Designing a minibinder against pyridoxamine 5'-phosphate oxidase

A phenylalanine in a loop is the landmark of this site on an actinomycete pyridoxamine 5'-phosphate oxidase. Strands carrying nonpolar side chains run along one side of it, and a helix and several arginines lie nearby.

Target sequence: MTDNSYLDPWLSGRPRAAARQIATRILAGPHLSILSTTNRDGSPQASVIFVKPDGDDLLFSTIEGRRKTLNMQRDPRVSLLVHGLVADGAEFTYAAISGVVELTDDPEDAFHQVMYDLYMGGATPPPEPGAHRLVGRLRPTHIYAPPVDDAASEQH

The starting binder has two helices and an acidic tail: GISDEEARKKFAKRLIKQLKKAIKNLEKQHPDNPEVFQAAIKELKKVLKYAEKRGGDFYLDFDFD

A model of the two together, with the target as the first chain:
């Protein structure tokens, strides 16, 4: 069970519902997350993404052929790092959401526009000739969040 | 309401502020083992540098190899 005040305690065994709650707080506060994927040689690749909750899943936009996309097509296991949020004035903390990503087509770039509506005030995305937009659906399987106010956690 | 350009500039200002906060936050989380978030911090710094140079004229999805 995560000892973290910004997660509802009943959510500790429900990583999908917990991820939804975290994503809602991202929309209210810090807007970015860091996605970690696995390169061919097993080393990690990190990149900045923006997410949107959809039920208990997290959605993001990407382009076919990018390293993160190729990595996820080969090994769909990912970790999403959410930072710098805490309800009620607690100090800086983070959450790491492990899960599996399914990639699907983004017809007419409709989801890409949804993300611009959400994060860019409805601005029109620039044209991307030759790009093939995809929707990444992260299905959470595990969540880790350190204790917010527990000095003993620093000694482990 | 506001134009696309104004929306992008407004978002970029907010994003720059949040990037700086994110970097500082992650740097504090594991002072005895700074490698925990090294890759994440490196990517955040790349995005921050790009955002500061370009203002609001950038994509949401960054791919810095």
């Amino acid at each position: 069970m995560t000892d973290n005040s910004y997660l509802d305690p009943w959510l500790s065994g429900r990583p999908r519902a917990a991820a939804r709650q975290i994503a809602t707080r991202i929309l209210a506060g810090p807007h970015l997350s860091i996605l970690s994927t696995t390169n061919r040689d097993g080393s990690p690749q990190a990149s900045v993404i923006f997410v949107k909750p959809d039920g208990d899943d997290l959605l993001f936009s990407t382009i076919e052929g990018r390293r993160k996309t190729l990595n996820m097509q080969r090994d769909p296991r990912v970790s999403l790092l959410v930072h710098g949020l805490v309800a009620d004035g607690a100090e800086f903390t983070y959450a790491a959401i492990s899960g599996v990503v399914e990639l699907t087509d983004d017809p007419e770039d409709a989801f890409h526009q949804v993300m611009y509506d959400l994060y860019m005030g409805g601005a029109t995305p620039p044209p991307e000739p030759g790009a093939h937009r995809l929707v990444g659906r992260l299905r959470p399987t595990h969540i880790y969040a350190p204790p917010v106010d527990d000095a003993a956690s620093e000694q482990h | 309401g506001i134009s696309d350009e104004e929306a992008r500039k407004k978002f970029a200002k907010r994003l720059i502020k949040q990037l700086k906060k994110a970097i500082k936050n992650l740097e504090k989380q594991h002072p005895d083992n700074p490698e925990v978030f090294q890759a994440a911090i490196k990517e955040l710094k790349k995005v921050l540098k790009y955002a500061e140079k370009r203002g609001g004229d950038f994509y949401l999805d960054f791919d810095f190899d």

All structures and outcomes here are computed rather than measured, with each effect judged by comparing predicted interfaces. The baseline is the best design so far. Swaps are always in the binder, and the residues they touch belong to the target.

Trial 1. L15G and Q18E alter the first helix, where L15 rests on the landmark, target F50, and Q18 on P30. The design ranks worse, and the model cannot place it reliably. Glycine removes a nonpolar side chain and tends to loosen helices, while glutamate brings charge to a proline contact, so either could be responsible.

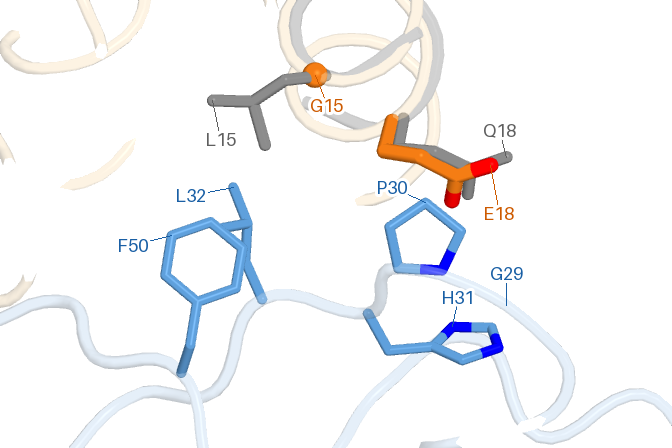
L15G and Q18E near target P30, L32 and F50, with old side chains gray, new ones orange and target residues blue. The close-ups each come from a single predicted structure, whose polar contacts are dashed; the description keeps to bonds found in a majority of the models.

Trial 2. R14A removes a side chain with no consistent partner, and E43D shortens one that lies against target A46. Predicted binding is weaker. No dependable complex emerges to explain why, though aspartate has less reach than glutamate and suits a helix less well.

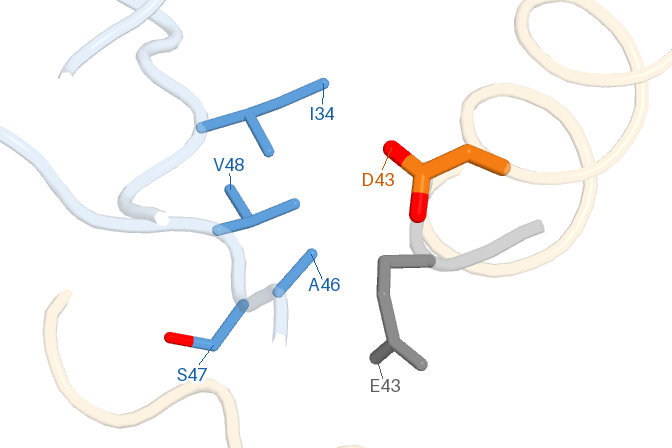
E43D beside target A46, S47 and V48.

Trial 3. F11M replaces a ring touching target F50, Y119 and M120, while N25D charges a residue lying on F92. The ranking hardly moves, and the baseline stays. M11 keeps Y119 and M120 but loses F50, and D25 has no regular partner. A flexible nonpolar chain seems able to do much of the ring's job.

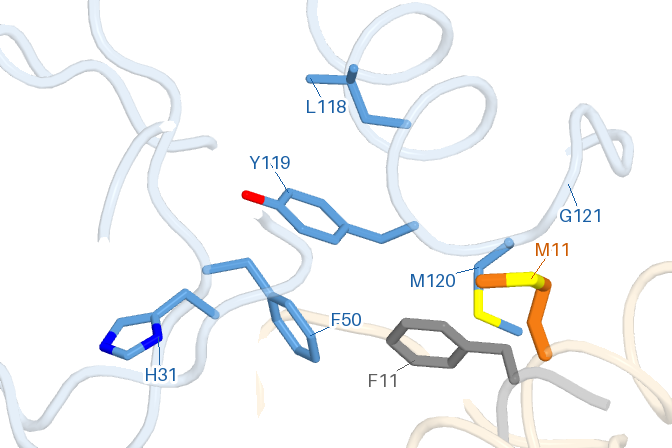
F11M among target F50, Y119 and M120.

Trial 4. Q18W enlarges the residue on target P30, and L26M changes the one on L81. Predicted affinity is essentially unchanged, so neither is kept. W18 spreads across P30, H31, L32, H83 and G84, while M26 trades L81 for H83. Touching more residues does not necessarily improve a design.

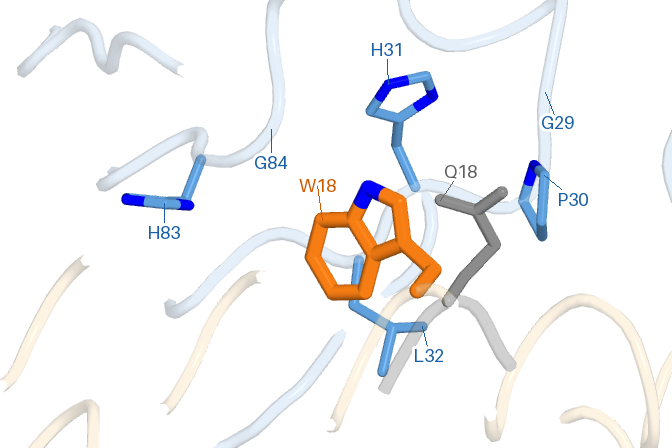
Q18W with target P30, H31, L32 and H83.

Trial 5. F11L and F37Y change two phenylalanines, the first on target F50, Y119 and M120, the second on L81 and Y94. The pair is predicted to impair binding, and the binder's position becomes uncertain. Leucine may lack the reach of methionine or a ring, or tyrosine's hydroxyl may sit poorly in a nonpolar contact.

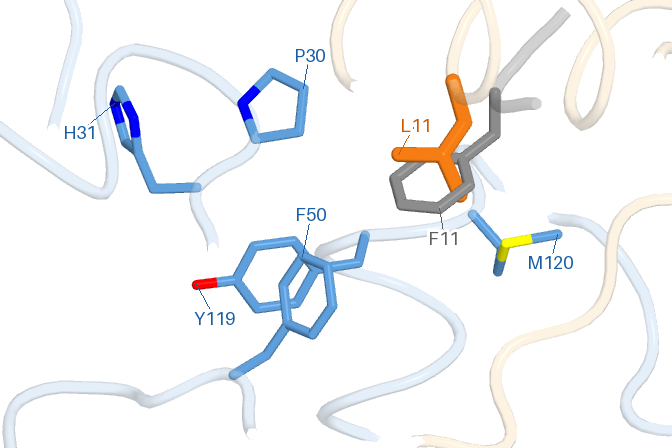
F11L near target F50, Y119 and M120.

Trial 6. F11W enlarges the ring on that same trio, and A39M extends a residue that only grazes target A46. This variant ranks level with the baseline and is set aside. W11 holds all three partners and M39 reaches P44 and A46, but contacts with target A123, P30 and F92 fade elsewhere. Gains and losses may cancel.

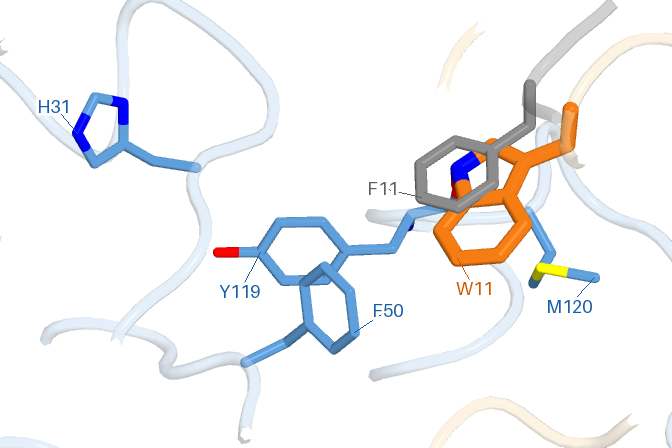
W11, from the F11W swap, with target F50, Y119 and M120.

Trial 7. Q18L makes the residue on target P30 nonpolar, and Y59R replaces a tail tyrosine lying against P126 and E128. Predicted affinity rises, and this becomes the baseline. L18 covers P30, L32 and F92, R59 forms a salt bridge with E128, and binder N25 now hydrogen bonds to H83. Both swaps suit their surroundings, so either or both may contribute.

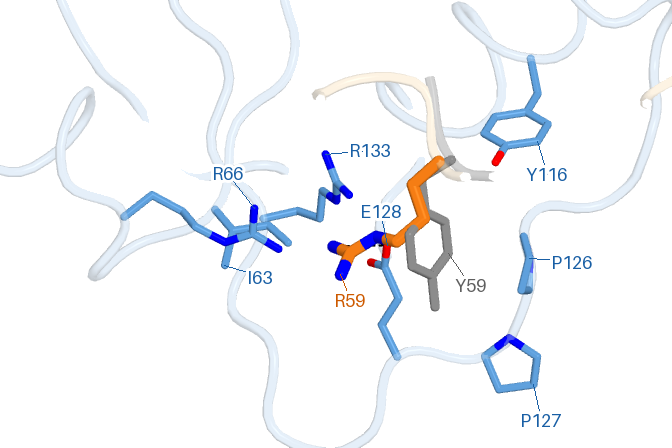
Y59R near target P126, P127 and E128.

Trial 8. L26Y puts a ring where leucine touches target L81 and H83, and K28R changes a residue without a stable contact. The result ranks worse. Y26 adds I34 and a hydrogen bond to H83, but binder N25 loses its own bond to that histidine, and R28 merely brushes E154. Tyrosine may simply displace a useful interaction.

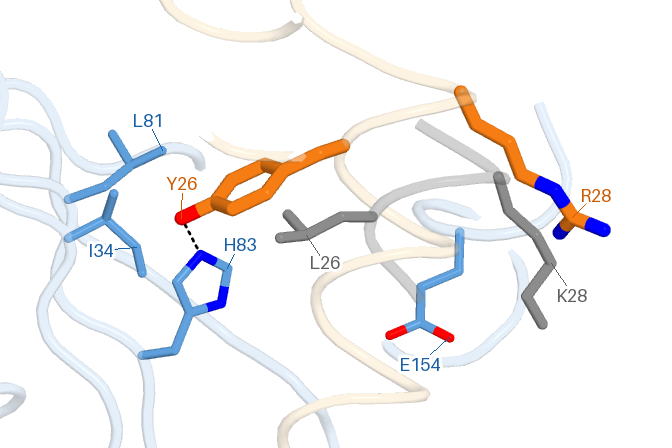
L26Y and K28R with target I34, L81, H83 and E154.

Trial 9. D4N neutralizes a residue that touches target A123 and hydrogen bonds to the T124 backbone, while N25L replaces the partner of H83. Predicted binding is much weaker, with no trustworthy placement. Leucine cannot make the side-chain hydrogen bond, and asparagine may be a poorer acceptor than aspartate, but the two effects cannot be separated.

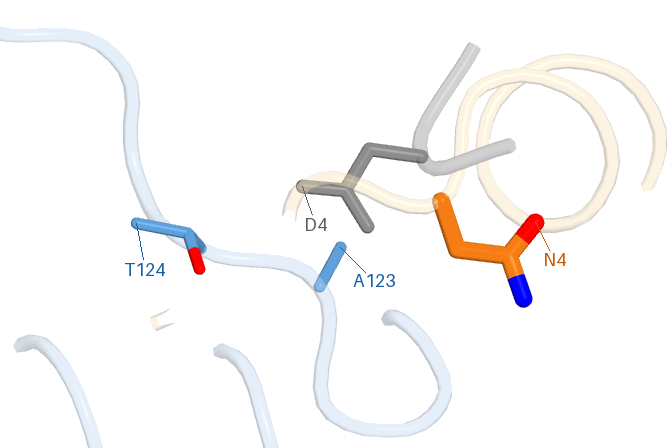
D4N beside target A123 and T124, with the variant laid onto the earlier design's pose.

Trial 10. D61H and D63E alter the tail, where D61 forms a salt bridge with target R133, and D63 forms one with R66 while touching K68. Predicted affinity falls sharply. E63 keeps its bridge, whereas H61 only skims H112, E128 and R133. The lost charge pair is the likelier cause.

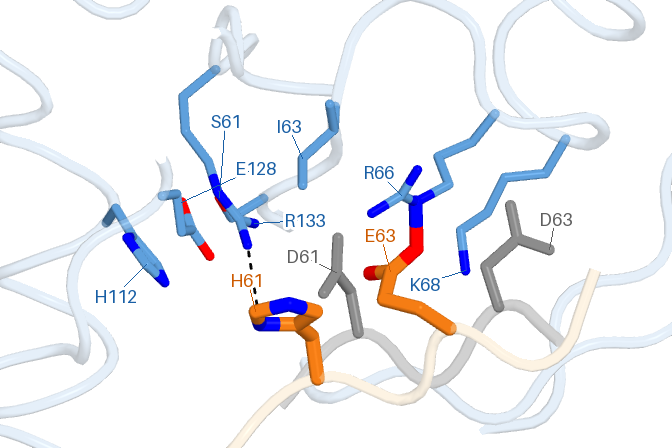
D61H and D63E among target R66, K68, H112 and R133.

Trial 11. L19F enlarges the residue on target L32, and F37L shrinks the one on L81 and Y94. Together they rank worse. F19 keeps L32 and adds V48, but L37 loses steady contact with the target. Position 37 probably needs the ring's reach.

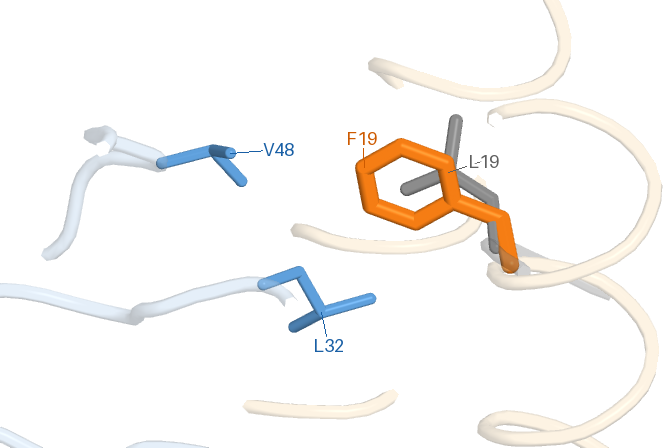
L19F beside target L32 and V48.

Trial 12. L18V shortens the side chain spanning target P30, L32 and F92, and D65Q neutralizes the residue beside R67. These swaps are predicted to impair binding. Q65 hydrogen bonds to R67, but V18 retains only P30, and binder N25 leaves H83. Valine is plausibly too short to cover this patch.

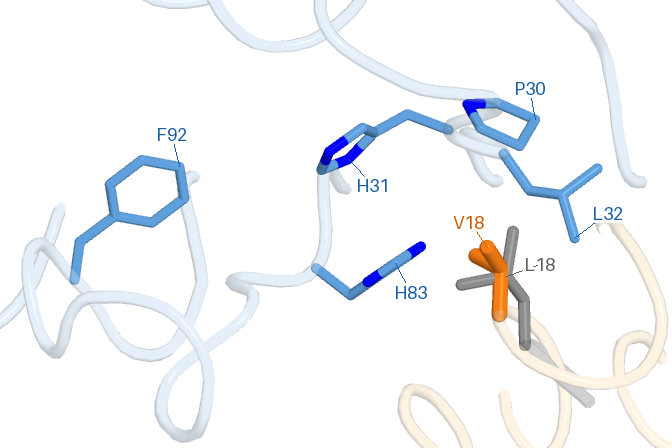
L18V near target P30, L32 and F92.

Trial 13. A40I enlarges a residue in the second helix that scarcely reaches target I34 and L81, and D65E lengthens the one against R67. The design ranks far better, and both swaps are carried forward. I40 packs against I34 and L81, binder E35 and V36 settle onto P44, and E65 has no consistent partner. Filling a nonpolar gap is the likely explanation, though A40I is not tested alone.

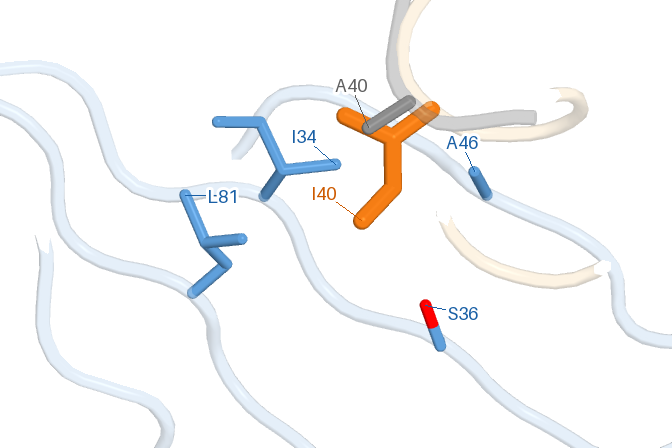
A40I with target I34, A46 and L81.

Trial 14. L19K puts a charge where leucine meets target L32. L60V shortens a residue nestled among F50, M115, Y116, Y119 and M120, whose backbone also hydrogen bonds to Y116. Predicted binding is far weaker, and the model finds no convincing arrangement. Burying lysine and underfilling a pocket could each be costly.

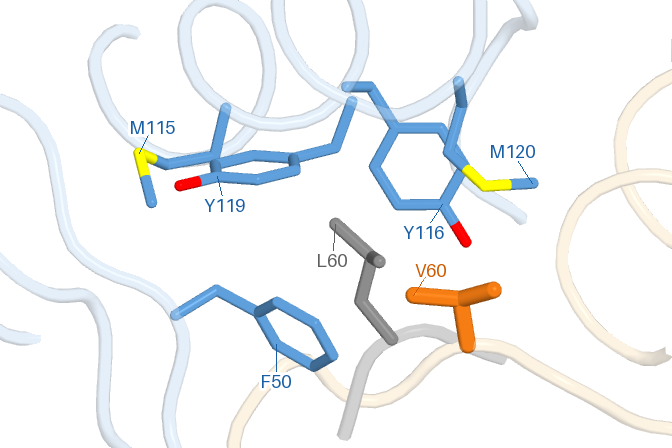
L60V among target F50, M115, Y116, Y119 and M120.

Trial 15. D4S shortens the residue bonded to the target T124 backbone, and A7K extends one in faint contact with M120 and A123. Predicted affinity falls. K7 gains a hydrogen bond to the G121 backbone, while S4 all but leaves A123 and T124. The new bond apparently fails to compensate.

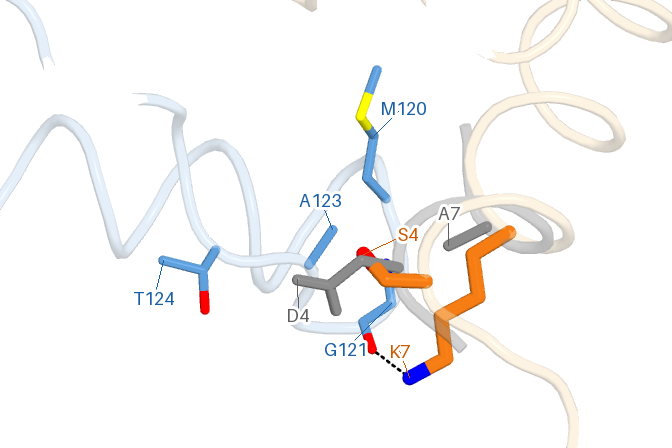
D4S and A7K near target M120, G121, A123 and T124.

Trial 16. D57W changes a tail residue with no regular partner, and F62Q replaces a ring on target V48 and F50. The pair is predicted to improve binding and enters the baseline. Neither new side chain holds a steady contact, so direct interactions do not explain the gain. Binder R8 now touches P126 and the D61 backbone bonds to R66, suggesting that the chain settles differently.

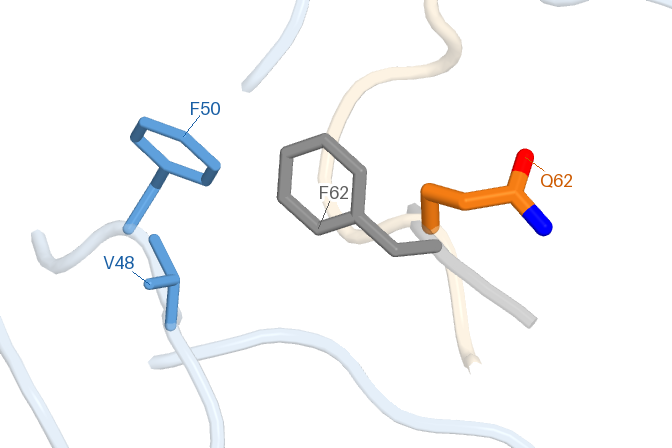
F62Q beside target V48 and F50.

Trial 17. E35P replaces a residue on target P44, and E43D shortens the one on A46 and S47. The variant ranks far worse. P35 nearly loses P44, although D43 keeps both partners and bonds to the V48 backbone. Both swaps could disturb the second helix, which the local contacts would not necessarily reveal.

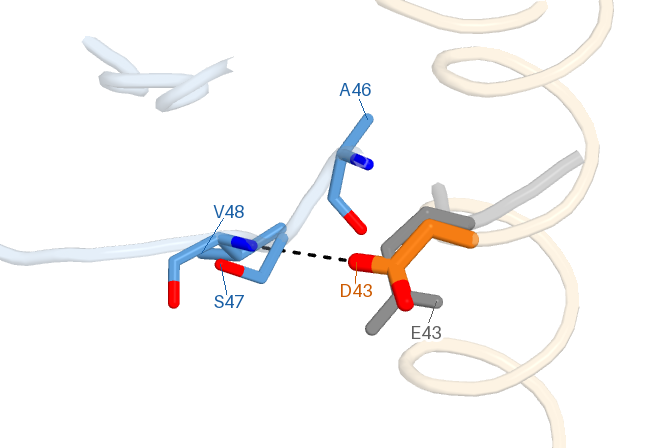
E43D with target A46, S47 and V48.

Trial 18. N25Q lengthens the hydrogen-bond partner of target H83, and E43D again shortens the residue on A46 and S47. Predicted affinity drops steeply. Q25 only grazes H83 and F92, D43 keeps just A46, and binder L26 and Q29 leave Y94. Side-chain length may matter at both positions.

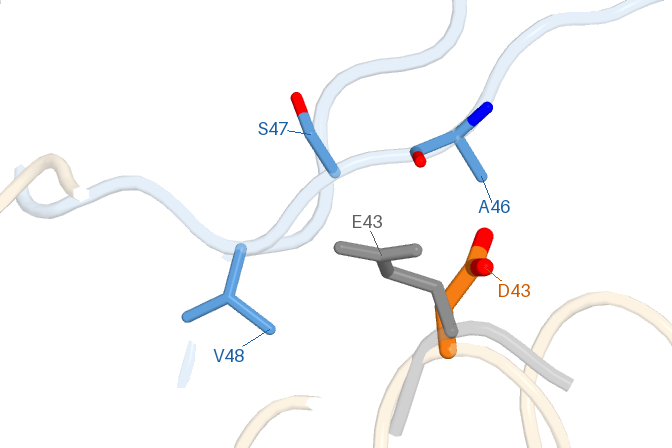
The E43D swap near target A46, S47 and V48.

Trial 19. Q29R changes the residue on target Y94, and E43Y puts a ring on A46 and S47. Predicted binding is much weaker. R29 keeps Y94 and Y43 adds V48, but the first helix loses contacts with L32, H83 and Y94. The larger side chains may nudge that helix out of place.

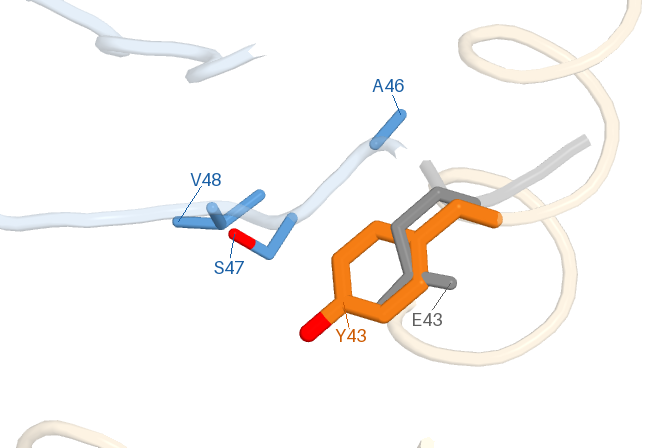
E43Y alongside target A46, S47 and V48.

The best design comes from trial 16 and ranks far better than the start, with a confidently predicted interface. It carries Q18L, A40I, D57W, Y59R, F62Q and D65E: GISDEEARKKFAKRLIKLLKKAIKNLEKQHPDNPEVFQAIIKELKKVLKYAEKRGGWFRLDQDFE

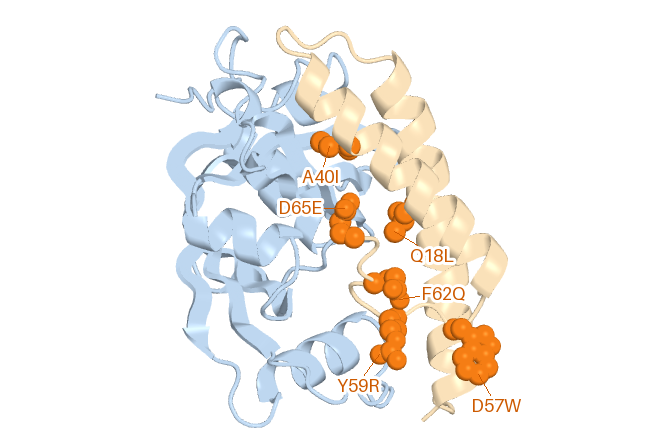
The final complex, with the target pale blue, the binder pale orange and side chains that differ from the start as orange spheres.

The predictions favor nonpolar coverage of the target's strands and the area around F50, though paired swaps leave each position's role an inference. Binder L18 and L19 cover target L32, I40 meets I34 and L81, and F37 reaches L81 and Y94. Around target F50, they favor leucine at binder positions 15 and 60 and phenylalanine at 11, where methionine and tryptophan also appear tolerated. The ring at 62 seems dispensable.

The favored polar contacts pair binder D4 with the target T124 backbone, N25 with H83 and R59 with E128. Acidic residues at 61, 63 and 65 face target R133, R66 and R67. Glutamate is the safest choice at 43, since every design replacing it ranks worse.

The predictions argue against shrinking the nonpolar side chains at 15, 18, 37 and 60, placing charge at 19 or removing it at 61, and putting glycine or proline into the helices. Extra bulk looks most promising where a small residue leaves a nonpolar gap, as at position 40.